# Shaping a nanobody against a Halobacillus nucleotidyltransferase domain-containing protein

The target is a nucleotidyltransferase domain-containing protein from Halobacillus: MIPISIIEQITIIADNFSTIDRILLFGSRAYGDHQEDSDIDLAVIAPRMQQFEWLDFSDEIEDKVETLLSIDLIKWEGAPETLQQEINNCYQIVYSRN

The starting nanobody, numbered sequentially rather than by an antibody scheme, is: QVQLQESGGGLVEAGGSLRLSCLGSGLTSSLYATGWFRQAPGKEREFVASIDFIVDTRNYADSVKGRFTISRDNAKNTVYLQMSSLKPEDTAVYYCAGVGKGGEVVWGQGTQVTVSS

Backbone model:
């Protein structure tokens, strides 16, 4: 689980990138066995996103999300199959484009 | 591990040219793209240019199109930003960033560019 204020900030940023389909929370915060200072692990599903858009999105998350927690981004389409399976077994949806 | 180091910044007259270099070290074959960002005092860091190593495409911010050119020398593990027709508003710290297959991003420490009028 992550604070609602962080979800709101991520949503504002993600809305500016039409190529983002979904953002999934995974790792200890999705399982619920995290500590207060645990990283926020996010998988971004964006099959049409080009590398310059990814760089720009990554920069905006780092720059504009107000938190002391580390936000670790991965691109779903570039993740190893074993990690994709792990995420599919336990995730929470943070952002979904309609 | 990948590390990036910028160089080539300095003081240049308006209308002049500079060439920035982004030298990669470590496991640079793991990078899928490299980009340039800049940050002027009191402003947010903004995208300047990028080169995708897989499909060999280049992208530019509207403010630099036609004046800046990004290029790569794969043998030297170096990405260049050729800047021409420089304006005082191009004054900033320029950072290079690399992105790997899984989306991991690594940043350089930056190089100062100052354009005098």
């Amino acid at each position: 689980m992550i604070p609602i204020s962080i979800i709101e900030q991520i949503t504002i940023i993600a809305d500016n990138f039409s190529t983002i389909d979904r953002i999934l929370l995974f790792g200890s915060r999705a399982y619920g066995d995290h500590q207060e200072d645990s990283d926020i692990d996010l998988a971004v599903i964006a099959p049409r996103m080009q590398q310059f858009e990814w760089l720009d999105f990554s920069d905006e998350i780092e720059d504009k999300v107000e938190t002391l927690l580390s936000i670790d981004l991965i691109k779903w389409e570039g993740a190893p199959e074993t990690l994709q399976q792990e995420i599919n077994n336990c995730y929470q949806i943070v952002y979904s484009r309609n | 591990q990948v590390q990036l180091q910028e160089s080539g910044g300095g003081l240049v007259e308006a209308g002049g040219s500079l060439r920035l270099s982004c030298l990669g070290s470590g496991l640079t074959s793991s990078l899928y793209a490299t980009g340039w960002f800049r940050q002027a005092p009191g402003k947010e860091r903004e995208f300047v240019a990028s080169i995708d190593f897989i499909v060999d495409t280049r992208n530019y911010a509207d403010s630099v199109k036609g004046r800046f050119t990004i290029s790569r020398d794969n043998a030297k593990n170096t990405v260049y930003l050729q800047m021409s027709s420089l304006k005082p508003e191009d004054t900033a710290v320029y950072y290079c960033a690399g992105v790997g297959k899984g989306g991991e991003v690594v940043w350089g420490q930056g190089t100062q560019v100052t354009v005098s009028s």

All structures here are predicted, and every verdict on binding comes from scoring their interfaces, not from measurement.

## The loops around target Q51 and L55

What happens with Y to T at position 32 and G to Y at position 103? In the binder's CDR1, Y32 only grazes target Q51, while G103 in CDR3 makes a backbone hydrogen bond to target W54. The mutant is predicted to bind better and becomes the incumbent, the design on which further changes are made.

T32 rests against target Q51 and hydrogen-bonds to it. Y103 keeps the backbone bond and lays its ring against target Q51, W54, K75 and G78. Binder R45 gains a backbone hydrogen bond to target D63, though some contacts go, including the backbone bond from binder G102 to target K75. Either change could account for the gain.

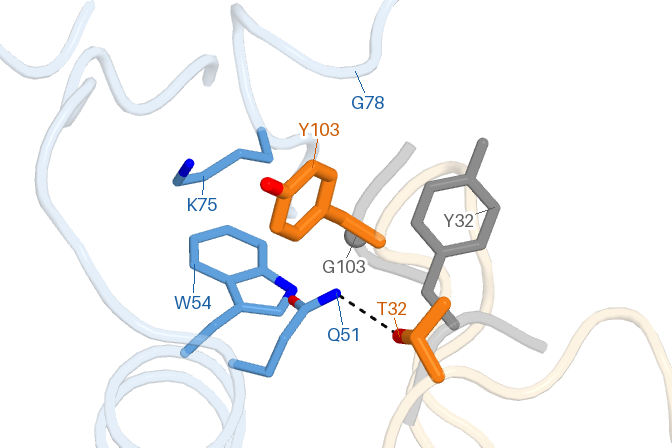
Y to T at position 32 and G to Y at position 103, with old side chains gray, new ones orange, and target Q51, W54, K75 and G78 blue. Only one of the repeated predictions is pictured each time, with dashes for its possible hydrogen bonds; some don't hold up in repeat predictions, and the text doesn't count them.

How do A to F at position 33 and V to G at position 105 fare together? A33 in CDR1 brushes target Q51, and V105 in CDR3 leans on target L55. The pair is inferior by the score, so the incumbent stays. The mutant cannot be placed reliably on the target; crowding by the ring or loss of valine's nonpolar contact may be responsible.

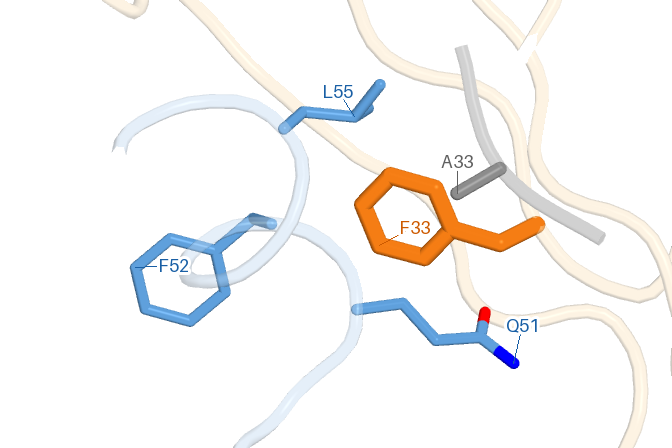
A to F at position 33, beside target Q51, F52 and L55.

What does A to V at position 97 do? This alanine, at the base of CDR3, sits against target L55. The mutant is predicted to bind far worse and is dropped. Its placement is uncertain, but a branched side chain plausibly overfills a space suited to a methyl group.

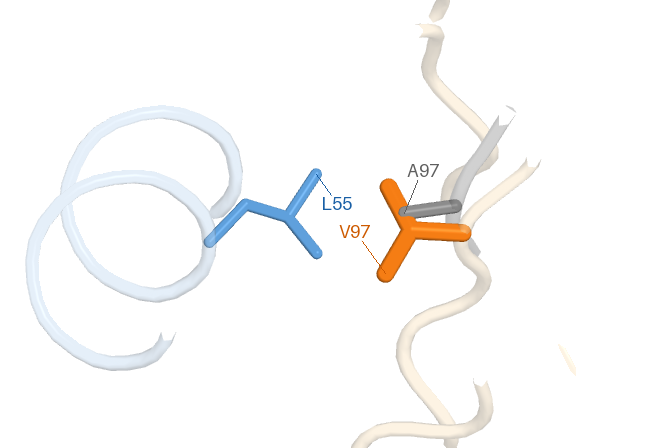
A to V at position 97, beside target L55.

What follows from D to K at position 52 with Y to L at position 103? D52 in CDR2 scarcely meets target Q51, whereas Y103 contacts target Q51, W54, K75 and G78. The combination is predicted to be strongly deleterious and is not kept. No dependable complex emerges, and the charge reversal cannot be separated from the loss of the aromatic ring.

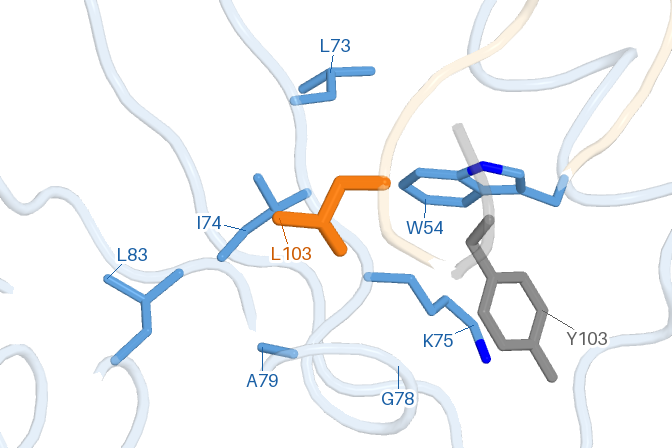
Y to L at position 103, laid onto the incumbent's pose, with target W54, L73, I74, K75, G78, A79 and L83.

## CDR1 and its neighbours

Does S to L at position 30 matter? This CDR1 serine has no consistent contact with the target. The change is predicted to be neutral and is not carried forward. Leucine finds no lasting partner either, which probably explains the indifference.

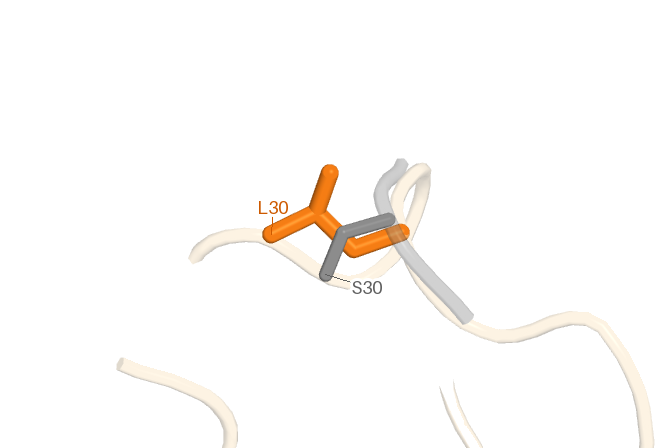
S to L at position 30, with no target residue near enough to draw.

What about G to N at position 35 and S to N at position 50? G35 in CDR1 lightly touches target L55, as S50 in CDR2 does target F52. By the score this mutant is far inferior, and the incumbent stands. The binding geometry is unresolved, though larger, polar amides may fit poorly beside these two hydrophobic target residues.

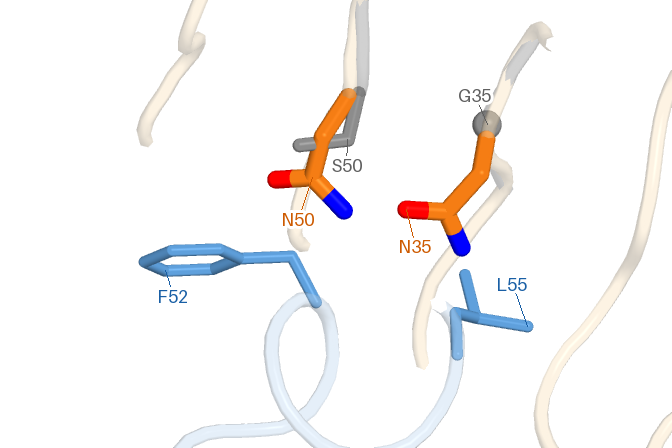
G to N at position 35 and S to N at position 50, laid onto the incumbent's pose near target F52 and L55.

How does A to Y at position 33 fare alone? The incumbent's A33 has only a glancing contact with target Q51. Predicted binding is far worse, and the change is discarded. There is no trustworthy pose to inspect, but together with the earlier phenylalanine mutant, this suggests too little room for a ring.

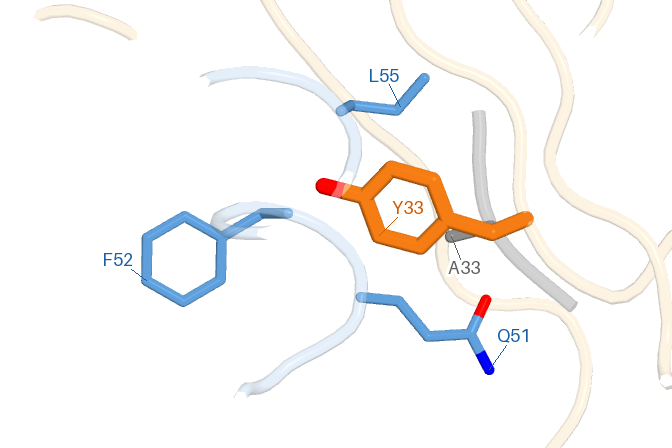
A to Y at position 33, beside target Q51, F52 and L55.

## CDR3 and the surface facing target W54 and L55

What comes of V to L at position 99 with V to G at position 105? Both CDR3 valines lie against target L55, and V99 also meets target Q51. The mutant is predicted to bind worse and is set aside. Its contacts cannot be read with confidence; lengthening one side chain while removing the other may spoil the fit around L55.

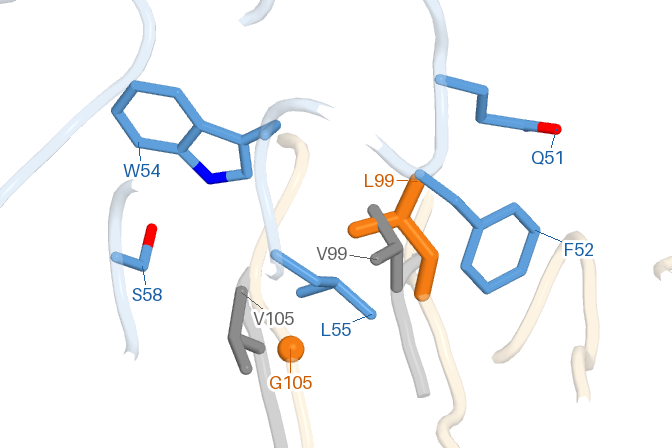
V to L at position 99 and V to G at position 105, with target Q51, F52, W54, L55 and S58.

What is the effect of G to T at position 35 and G to A at position 102? These glycines just reach target L55 and G78, respectively. The pair is inferior by the score and is not adopted. With the pose uncertain, one can only infer that either site may need glycine's small size or backbone freedom.

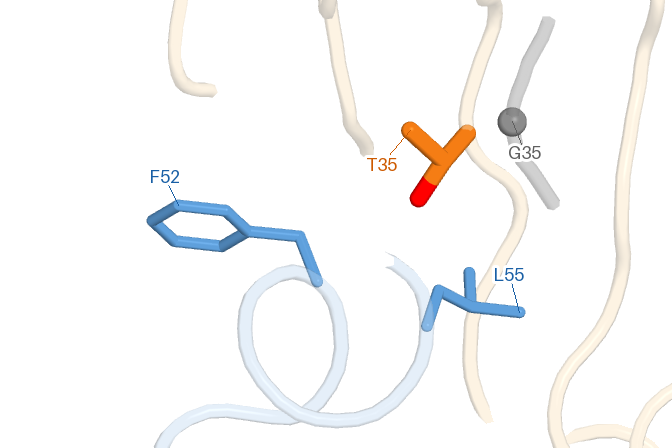
G to T at position 35, beside target F52 and L55.

What does G to F at position 100 bring? This CDR3 glycine makes only marginal contact with target Q51. The change is predicted to be strongly beneficial, and the mutant becomes the incumbent.

F100 itself has no steady partner on the target, but contacts shift elsewhere. Target Q51 gains a backbone hydrogen bond with binder T32, packing from A33 and a hydrogen bond from D52, while binder Y103 lets go of target Q51 and W54. Replacing a flexible glycine may reshape CDR3 so that the other loops settle around Q51.

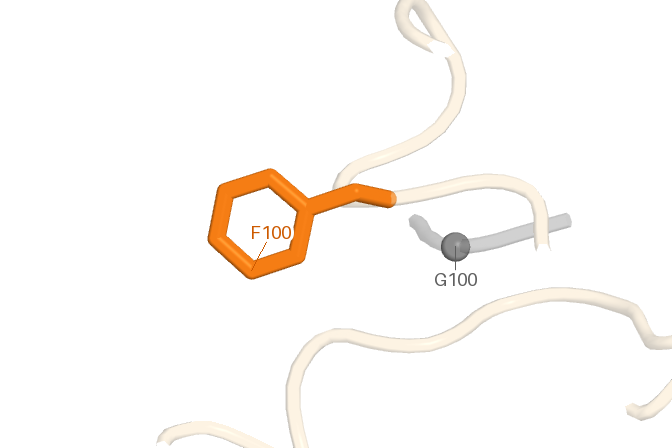
G to F at position 100, with no target residue near enough to draw.

How does the design respond to E to K at position 104? E104 in CDR3 skims target W54, L73 and I74. The mutant is superior by the score and takes over as incumbent. K104 merely brushes W54 and L73, so direct contacts do not explain the gain. A positive charge may simply suit this acidic target better.

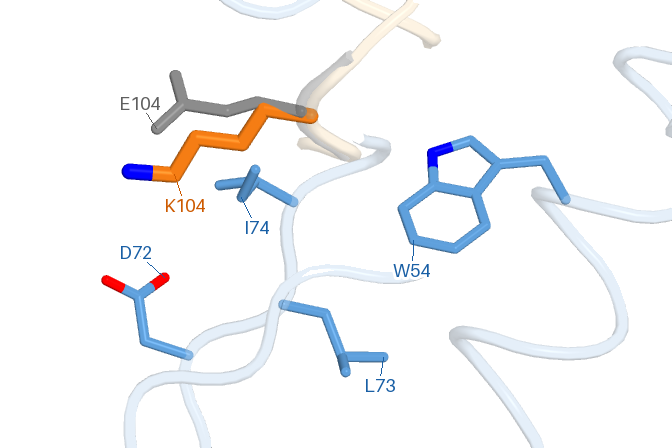
E to K at position 104, with target W54, D72, L73 and I74.

## Along the target helix from Q51 to L55

What happens with D to T at position 52? Binder D52 now lies against target Q51 and hydrogen-bonds to it. The mutant is predicted to bind far worse, so aspartate stays. No reliable pose is available, but threonine, despite its hydroxyl, may be unable to reproduce the carboxylate's bond to the glutamine amide.

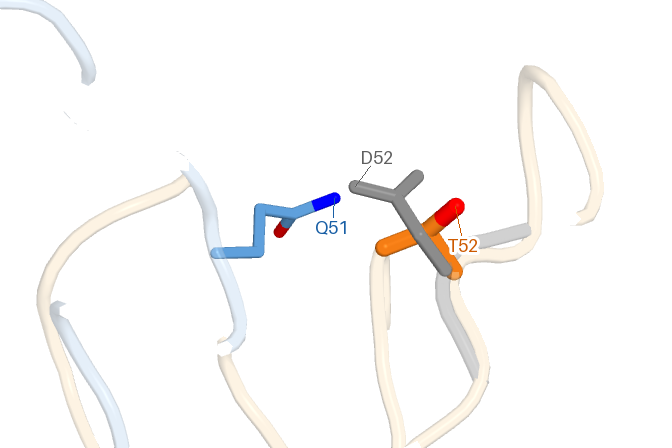
D to T at position 52, laid onto the incumbent's pose beside target Q51.

What does G to T at position 35 do by itself? Binder G35 still only grazes target L55. The change is predicted to be strongly deleterious and is left behind. Although the complex is poorly defined, the cost here belongs to threonine alone, perhaps because it fills space that L55 needs.

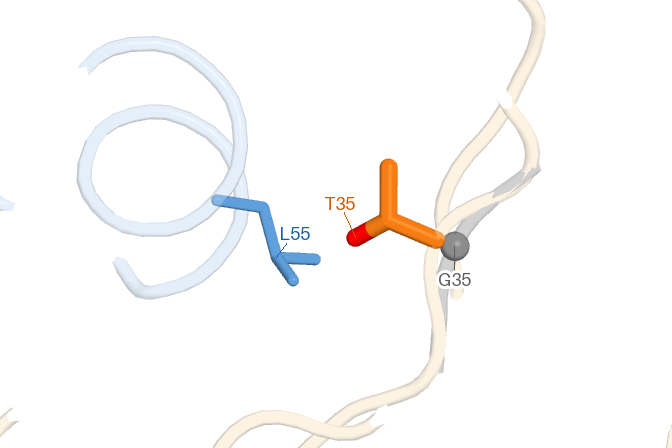
G to T at position 35, laid onto the incumbent's pose beside target L55.

How do A to F at position 33 and G to D at position 102 combine? A33 now nestles against target Q51, and G102 lightly meets target Q51, K75 and G78. The result is far inferior by the score, leaving the incumbent in place. The mutant has no dependable placement. A ring at 33 is again suspect, though added negative charge could also contribute.

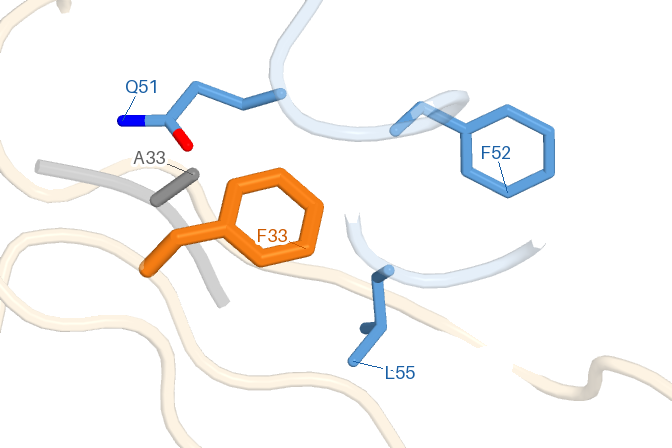
A to F at position 33, with target Q51, F52 and L55.

What about V to L at position 99 alone? In this incumbent, V99 presses against target W54 and L55. The mutant is predicted to bind worse, and valine is retained. L99 contacts target Q51 and W54 but gives up L55, and binder V105 loses W54. The longer side chain seems to disturb a close hydrophobic fit.

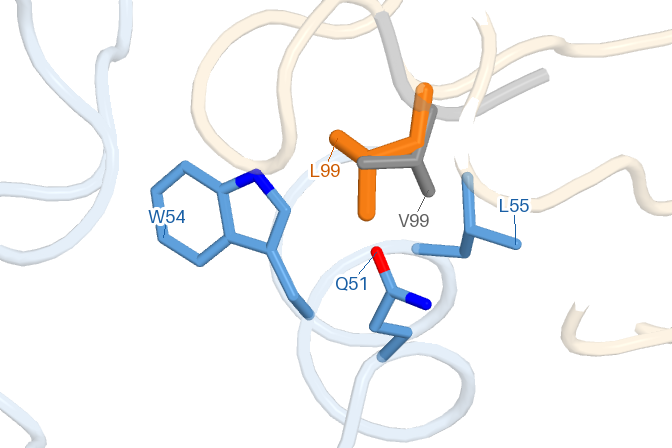
V to L at position 99, with target Q51, W54 and L55.

What follows from T to V at position 32 with V to P at position 99? T32 hydrogen-bonds to target Q51, and V99 rests on target W54 and L55. Together the changes are predicted to be strongly deleterious, and neither is kept. The pose is uncertain. Valine lacks threonine's hydroxyl and proline constrains the backbone, so either could be at fault.

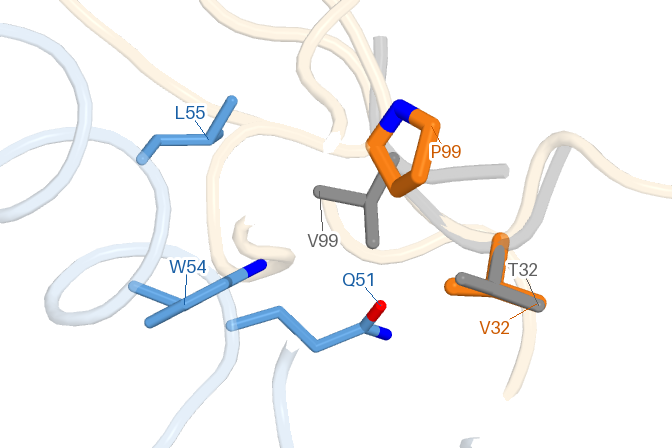
T to V at position 32 and V to P at position 99, laid onto the incumbent's pose with target Q51, W54 and L55.

How does G to L at position 35 fare? The glycine has only a faint contact with target L55. This mutant is far inferior by the score and is rejected. It cannot be positioned reliably, but since mutants carrying asparagine, threonine or leucine here all lose, size seems a likelier problem than polarity.

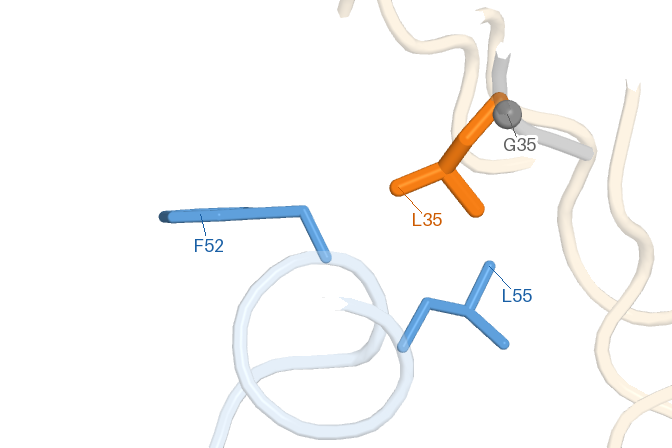
G to L at position 35, beside target F52 and L55.

## The whole interface

The best design carries Y to T at position 32, G to F at position 100, G to Y at position 103 and E to K at position 104. It is predicted to bind far better than the start, with a confidently modelled interface.

Its sequence is: QVQLQESGGGLVEAGGSLRLSCLGSGLTSSLTATGWFRQAPGKEREFVASIDFIVDTRNYADSVKGRFTISRDNAKNTVYLQMSSLKPEDTAVYYCAGVFKGYKVVWGQGTQVTVSS

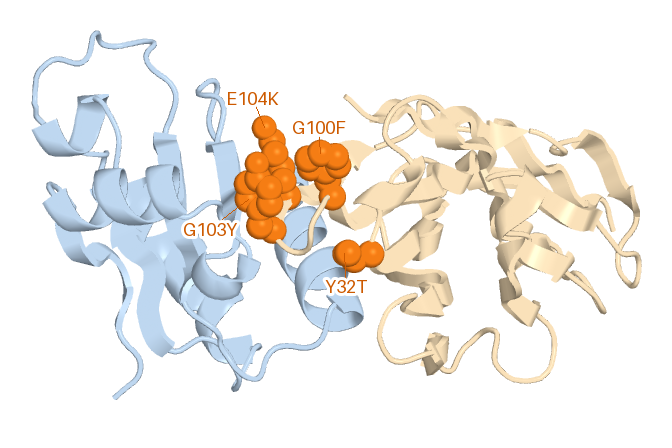
The final complex, with the target pale blue, the binder pale orange and side chains that differ from the start as orange spheres.

The predictions favor compact hydrogen-bonding partners for target Q51, namely binder T32 and D52, with a small A33 alongside. Target W54 and L55 suit modest hydrophobic side chains, supplied by binder V99 and V105, while G35 and A97 appear to leave room for L55. Binder Y103 spreads its ring over target I74, K75, G78, A79 and P80, and pairs its backbone with K75. F100 and K104 are favored too, apparently for indirect reasons.

Several binder positions that were never varied also carry the modelled interface. Framework F37 lies against target L55, D56 and D59, and W107 covers target D59 and hydrogen-bonds to E62. Salt bridges join binder R45 to target D59 and E62, and binder E44 to target K64. Binder N59 contacts target F52.

The predictions argue against rings at binder position 33, anything larger than glycine at 35, extra bulk at 97 or 99, and giving up the aspartate at 52. They favor keeping the residues that face this target helix small, even where those residues make little contact themselves.